The target was PTS sugar transporter subunit IIA from a Deltaproteobacteria bacterium.

Target sequence: MEICKELDTDRIFLNVPLTDKDAVLRFAAEAFAAGGIVADADKLYEGMVEREETMSTGIGKGLAIPHSASPDTKYPAVLVIRLAEPLDYDAIDGVPVGVVVALVAPEHDPDLHLQMLAHLARLCQHSDFMKTVQSSEDPERLLEKIRRIEEQIVFP

Starting binder: MIEKIERLIKELEKGDVSPETRELVREAKEAIKNGELDESEAFMYALLLAYAISELKKRKRRQ

Co-folded model of the target and the binder:
Amino acid sequence: MEICKELDTDRIFLNVPLTDKDAVLRFAAEAFAAGGIVADADKLYEGMVEREETMSTGIGKGLAIPHSASPDTKYPAVLVIRLAEPLDYDAIDGVPVGVVVALVAPEHDPDLHLQMLAHLARLCQHSDFMKTVQSSEDPERLLEKIRRIEEQIVFP
Amino acid sequence: MIEKIERLIKELEKGDVSPETRELVREAKEAIKNGELDESEAFMYALLLAYAISELKKRKRRQ
């Protein structure tokens, strides 16, 4: 399972000036809709908000992984947001979030969704991931570097 | 963090969940039991278990 096949340079957004968690979730949902991945941005946003209510997807060290299922998409899709300034995301370690990696997956396949999340978490928590996203000036170079990090991940 | 993971596990054990979710629960319990949960693994399990809880809640609303 390869995250980089579900990530595209059109879904990498650098230096995005957002101010709070709600704005991040709306931006991600709107970006998926603008890219043709889902038909209903509001419904995707609502799904992401509902998921946050169980436990914040701010999983530590400045990283958040918001996600939701959608009946509109045939394949999983991932997007990356580097925020212009870290913001309060209610992350589980209390650290402001500066990098957001969002996932949407087909509603009919929750096991695929779970598998994608596991892989995504391991990729994003790799020691090189955050510094790569934070230092990149170019989405195409960033995607290439993320692919190289993914190749280093060994699953048990 | 381990306390949060344990609460999620208990809720999932009471639910009607997929075989994949049951395996996730088993893996998380083993990691806690063996003391093998570093900070990154704990965050990963919290993320996955909370997703599974969210899915369980959606099924209950449709019943």

Every structure and outcome here came from prediction, and none from a lab measurement.

The first step combined S18T, F43M and E55L. Binder S18 hydrogen-bonded to target D111, F43 lay against target I59, G60 and I92, and E55 grazed target P110. Predicted binding weakened relative to the starting design, which remained the reference. L55 settled against P110, but T18 lost the hydrogen bond and M43 lost I92, either of which may have outweighed that.

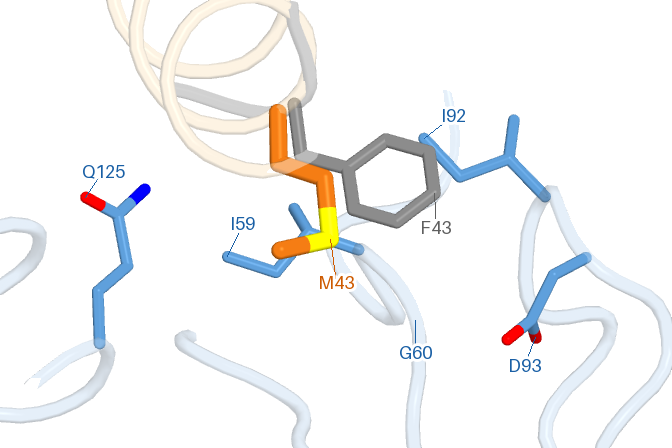
F43M near target I59, G60 and I92, with the old side chain gray, the new one orange and target residues blue. These views use one predicted model apiece and draw its polar contacts as dashes; the text counts only contacts that most of the models share.

Step two made S18D, A46R and I53L. Besides the S18 hydrogen bond, this involved binder A46, which brushed target M55, and I53, which rested on target T54. The variant was expected to bind less tightly than the reference. R46 reached target M55 and I92, and L53 kept its contact, but D18 left D111, plausibly through repulsion between the acids.

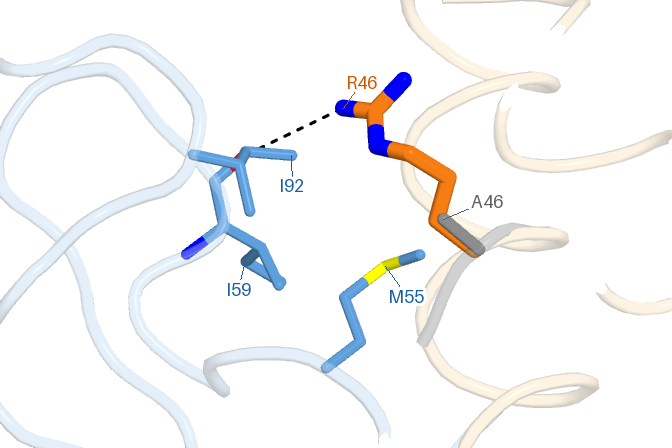
A46R near target M55, I59 and I92.

Next came L24V, L48M and A50M. Binder L24 touched target L114, L48 covered target L114, L117 and A118, and A50 skimmed target R51, T54 and M55. In silico, this was a large downgrade. M50 leaned on R51 and M55, but the shorter V24 lost steady contact and M48 gave up L117, suggesting poorer coverage of that hydrophobic patch.

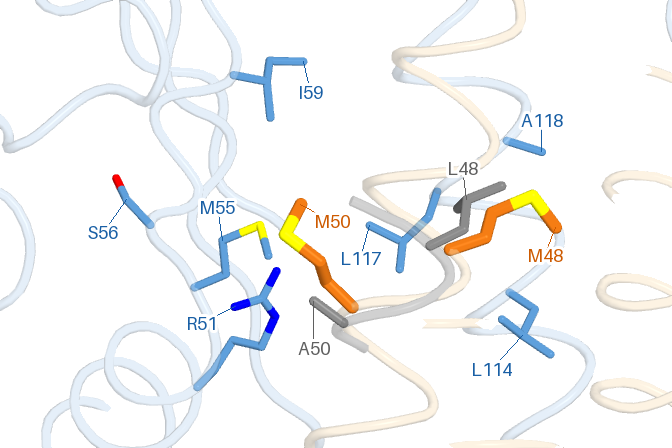
L48M and A50M near target R51, M55, L114, L117 and A118.

Step four tried M1A, E39Y and L47A. Binder M1 touched target I92, and E39 formed a salt bridge with target K61. Binder L47 nestled among target T57, I59, I65 and H67, its backbone hydrogen-bonded to target R51. The computed outcome was a steep decline. No reliable binding mode emerged, though alanine would presumably have left the leucine's pocket underfilled.

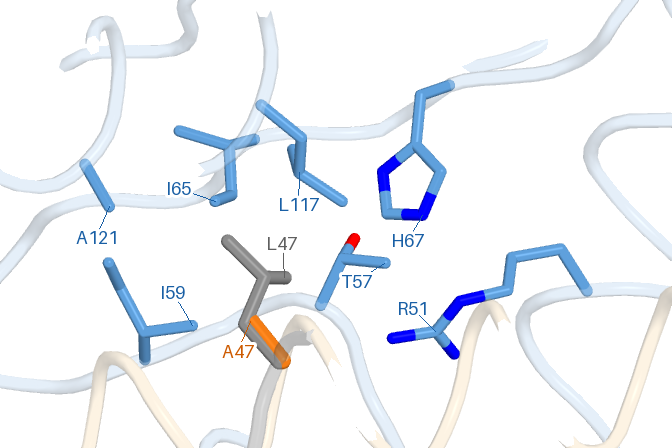
L47A near target T57, I59, I65 and H67.

E41V, F43Y and L47R followed, replacing a binder glutamate with no steady contact, the phenylalanine on target I59, and the pocket leucine. The prediction was a heavy loss. The binder shifted, with Y43 and R47 both hydrogen-bonding to the backbone of target S56. R47 lost target I59 and I65 and sat near target R51, so its charge probably suited the site poorly.

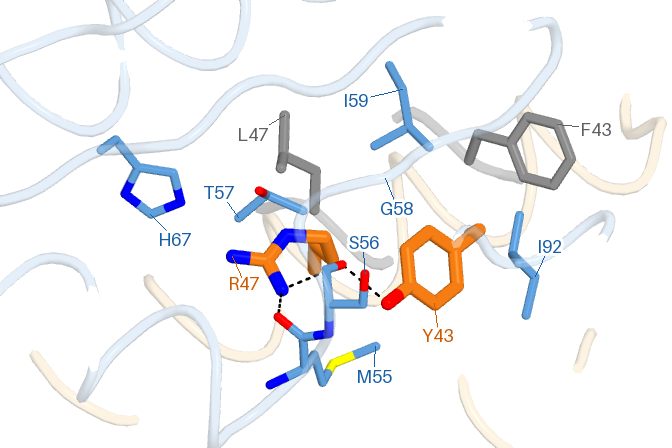
L47R and F43Y near target M55, S56, T57, I59 and H67.

Step six introduced M44Q, A50P and R61M. Binder M44 lay on target A121 and R122, A50 made only light contact, and R61 paired with target E50. Predicted affinity went down. Q44 only skimmed the surface and M61 lost the salt bridge. P50 fitted against target R51, T54 and M55, but proline may have strained the binder's third helix.

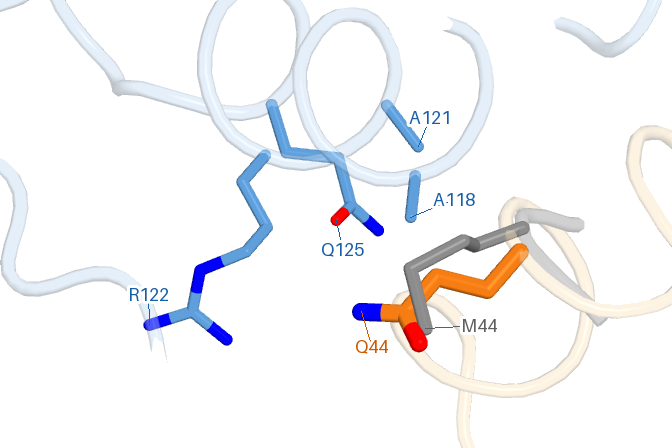
M44Q near target A121, R122 and Q125.

Step seven combined E39N, M44L and A50W, changing the binder's partner for target K61, its methionine on target A121 and R122, and the alanine near target T54. Modelled binding strength fell sharply. The binder could not be placed with confidence, so contacts offered no explanation.

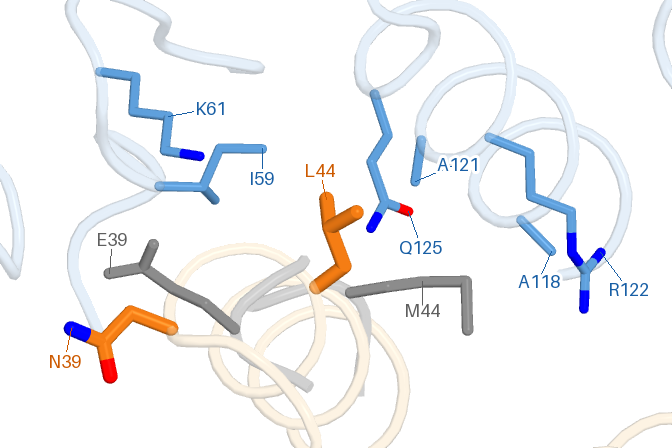
M44L and E39N near target K61, A121 and R122.

E39K, M44I and L48N revisited the first two of those positions, along with the leucine on target L114, L117 and A118. The variant was expected to bind far less tightly. K39 lost target K61, as like charges would suggest, while I44 moved from A121 to A118. N48 put a polar amide against the target's leucines, probably a poor match.

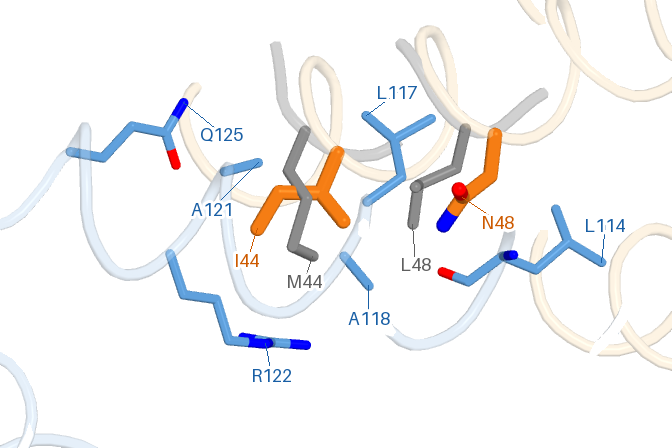
M44I and L48N near target L114, L117, A118 and R122.

Step nine made E20D, A50R and R61L. Binder E20 lay against the like-charged target D111, A50 skimmed the surface, and R61 paired with target E50. The model showed a downgrade. D20 hydrogen-bonded to target Q115 and R50 met target M55, but the salt bridges to target E50 and K61 both disappeared, a possible cause.

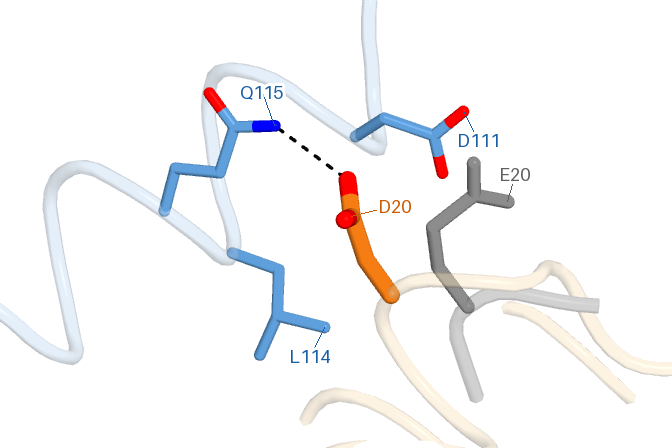
E20D near target D111, L114 and Q115.

Step ten brought F43G, S54T and K57R. Binder F43 covered target I59, G60 and I92, S54 grazed target R51 and T54, and K57 grazed target T54. The computed outcome was an improvement, and this became the reference. G43 and R57 made little contact, but the new threonine rested on target E50 and R51 and hydrogen-bonded to target T54. Binder E41 also paired with target R122. Threonine's added methyl may have tightened the fit, or losing the ring may have eased crowding; neither was tested alone.

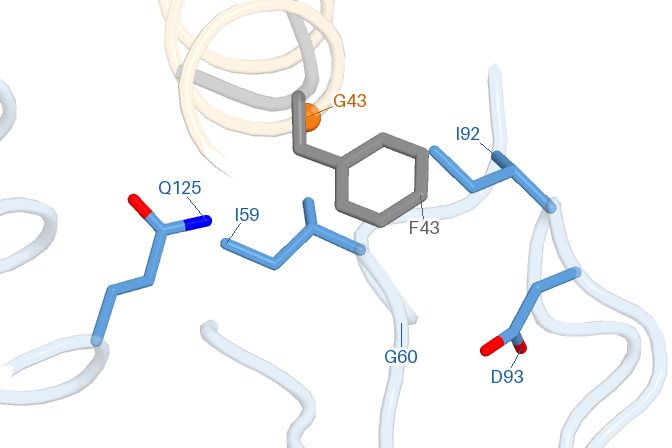
F43G near target I59, G60 and I92.

S40R, E41D and Y51V came next. Binder S40 made a backbone hydrogen bond with target Q125, and E41 paired with target R122. Binder Y51 lay against target H67, H113, L114 and L117, hydrogen-bonding to H113 and the P110 backbone. The prediction was a large loss. All those polar links vanished, and V51, apparently too small to replace the ring, kept only H113 and L114.

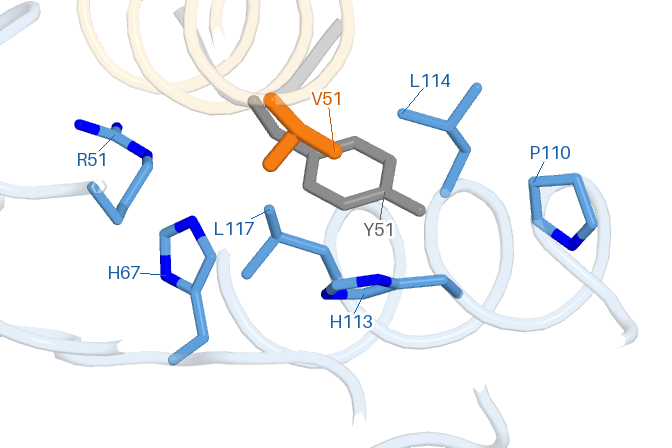
Y51V near target H67, P110, H113, L114 and L117.

Step twelve tried R22K, S40D and A50G. Binder R22 had no steady contact, S40 touched target Q125, and A50 now rested on target T54. Predicted affinity stayed about level, and the reference was retained. D40 added a salt bridge to target K61 while G50 loosened its contact, so the two effects may have cancelled.

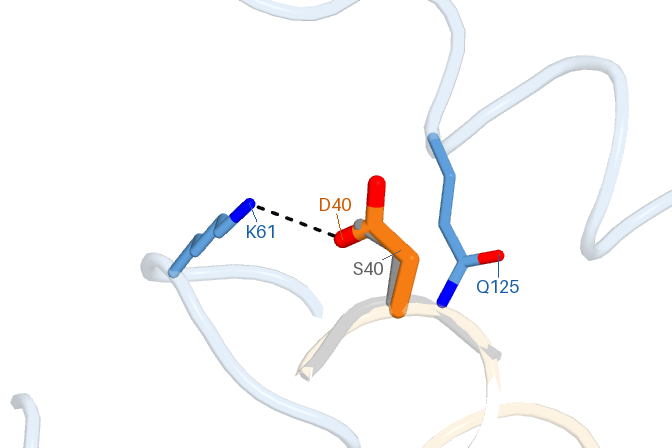
S40D near target K61 and Q125.

Step thirteen combined S40L, A46D and K58R. Binder S40 touched target Q125, A46 brushed target R51 and M55, and K58 lay on target E50. Modelled binding strength dropped steeply. Yet L40 kept Q125, and R58 gained a salt bridge to E50 and a hydrogen bond to the target's G47 backbone. Placing charged D46 against M55, or losing the link to target R122, may have cost something, but the contacts did not explain so large a fall.

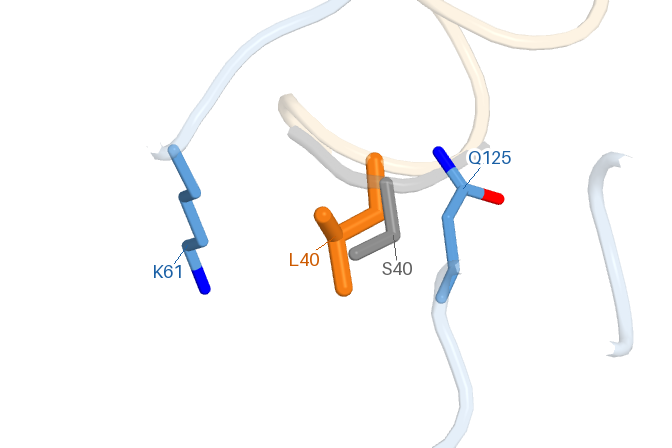
S40L near target K61 and Q125.

S18A, L47F and A50G then altered the binder's hydrogen bond to target D111, its pocket leucine and its alanine on target T54. The variant was expected to bind much less tightly. F47 kept the pocket contacts and added target L117, but links to target D111, R122 and Q125 broke. A50G had been tolerated in step twelve, pointing toward the missing hydroxyl or an oversized ring.

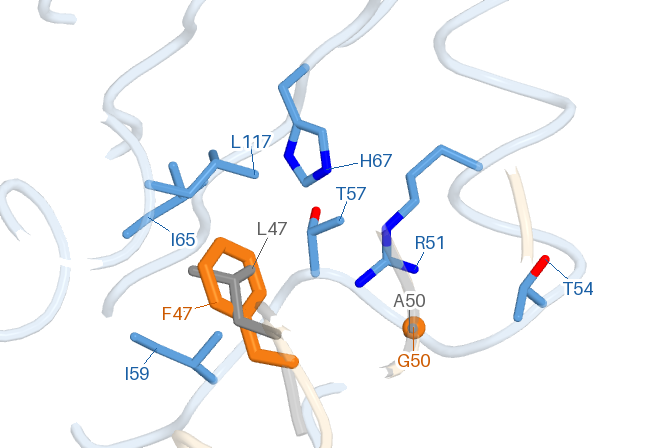
L47F and A50G near target T54, I59, I65, H67 and L117.

Step fifteen made E20D, L48M and A50D. Binder E20 touched target D111 and L114 and hydrogen-bonded to target Q115, L48 covered the L114 patch, and A50 rested on target T54. In silico, this was a downgrade. D50 paired with target R51, but D20 and M48 both left L114, and binder L47 lost target H67. The lost packing seemed to outweigh the new salt bridge.

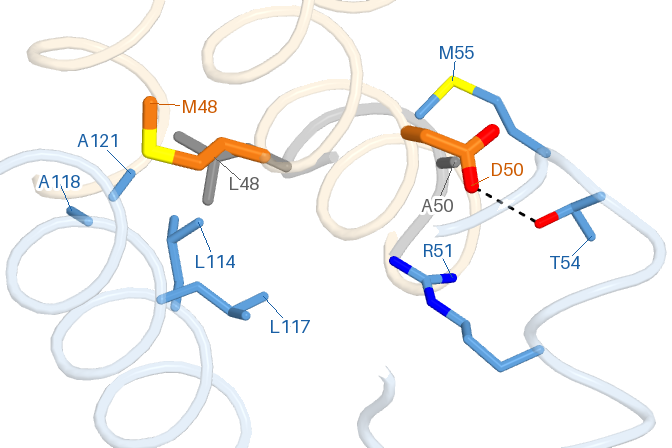
L48M and A50D near target R51, T54, L114, L117 and A118.

Step sixteen introduced S40D, M44R and K58R, where the old side chains touched target Q125, target A121 and R122, and target E50, respectively. The computed outcome was an improvement, giving a new reference. D40 paired with target K61, and R58 bonded to E50 and the target's G47 backbone. R44 kept methionine's packing and hydrogen-bonded to Q125, despite the like charge of R122, which lost its pairing with binder E41. S40D and K58R had each appeared without a gain, so the benefit may have depended on R44 or on the combination.

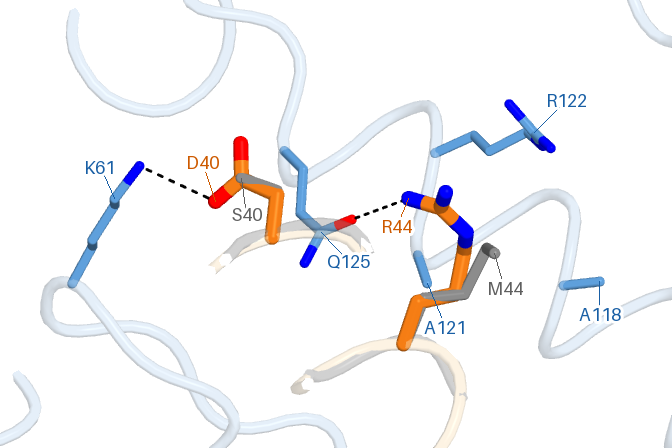
M44R and S40D near target K61, A121, R122 and Q125.

Step seventeen tried M1K, D40S and L47I. Binder M1 touched target I92, D40 engaged target K61 and Q125, and L47 filled its pocket. The prediction was a loss. K1 and I47 kept the same partners, while S40 gave up the salt bridge and the packing on Q125, the most visible explanation, though isoleucine's shape could also have mattered.

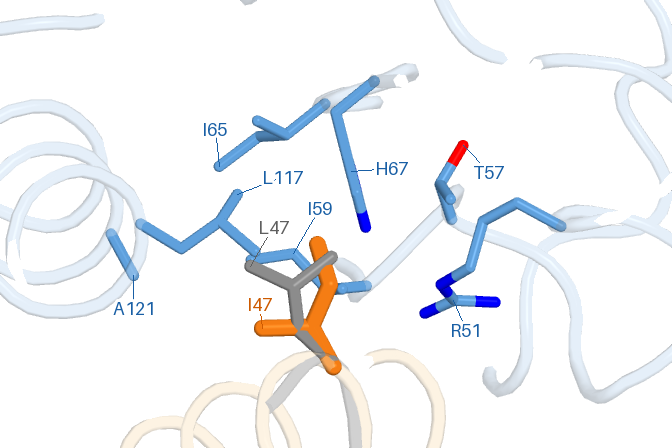
L47I near target T57, I59, I65 and H67.

The best design was that of step sixteen, carrying S40D, F43G, M44R, S54T, K57R and K58R. It had a confidently modelled interface and was predicted to bind better than the start.

Final binder: MIEKIERLIKELEKGDVSPETRELVREAKEAIKNGELDEDEAGRYALLLAYAITELRRRKRRQ

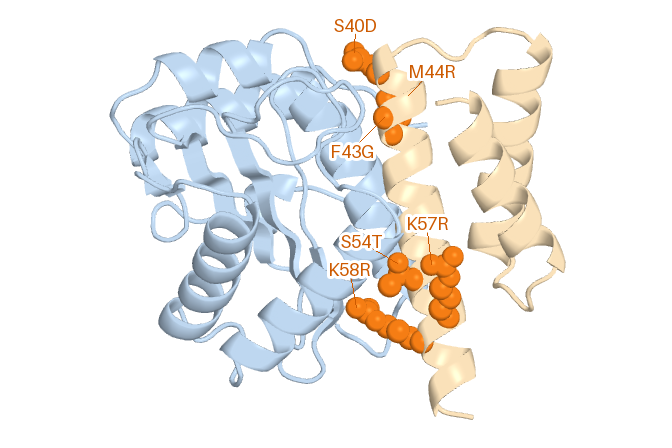
The final complex, with the target pale blue, the binder pale orange and side chains that differ from the start as orange spheres.

Since mutations always came in groups, preferences at single positions remained inferences. The predictions favored a core on the binder's third helix: L47 in the pocket of target T57, I59, I65 and H67, L48 on target L114, L117 and A118, and Y51 reaching target H113 and the P110 backbone. Every variant that altered one of these fared worse.

Around that core, they favored polar partners: binder D40 for target K61, a long R44 reaching target Q125, a threonine at 54 against target R51 and T54, R58 and R61 for target E50, and S18 for target D111. Position 43 needed no large side chain, and position 50 did best as alanine or glycine. The predictions argued against resizing or charging the pocket leucine, putting polar groups on the L114 patch, introducing proline into the third helix, and trading core packing for an extra salt bridge.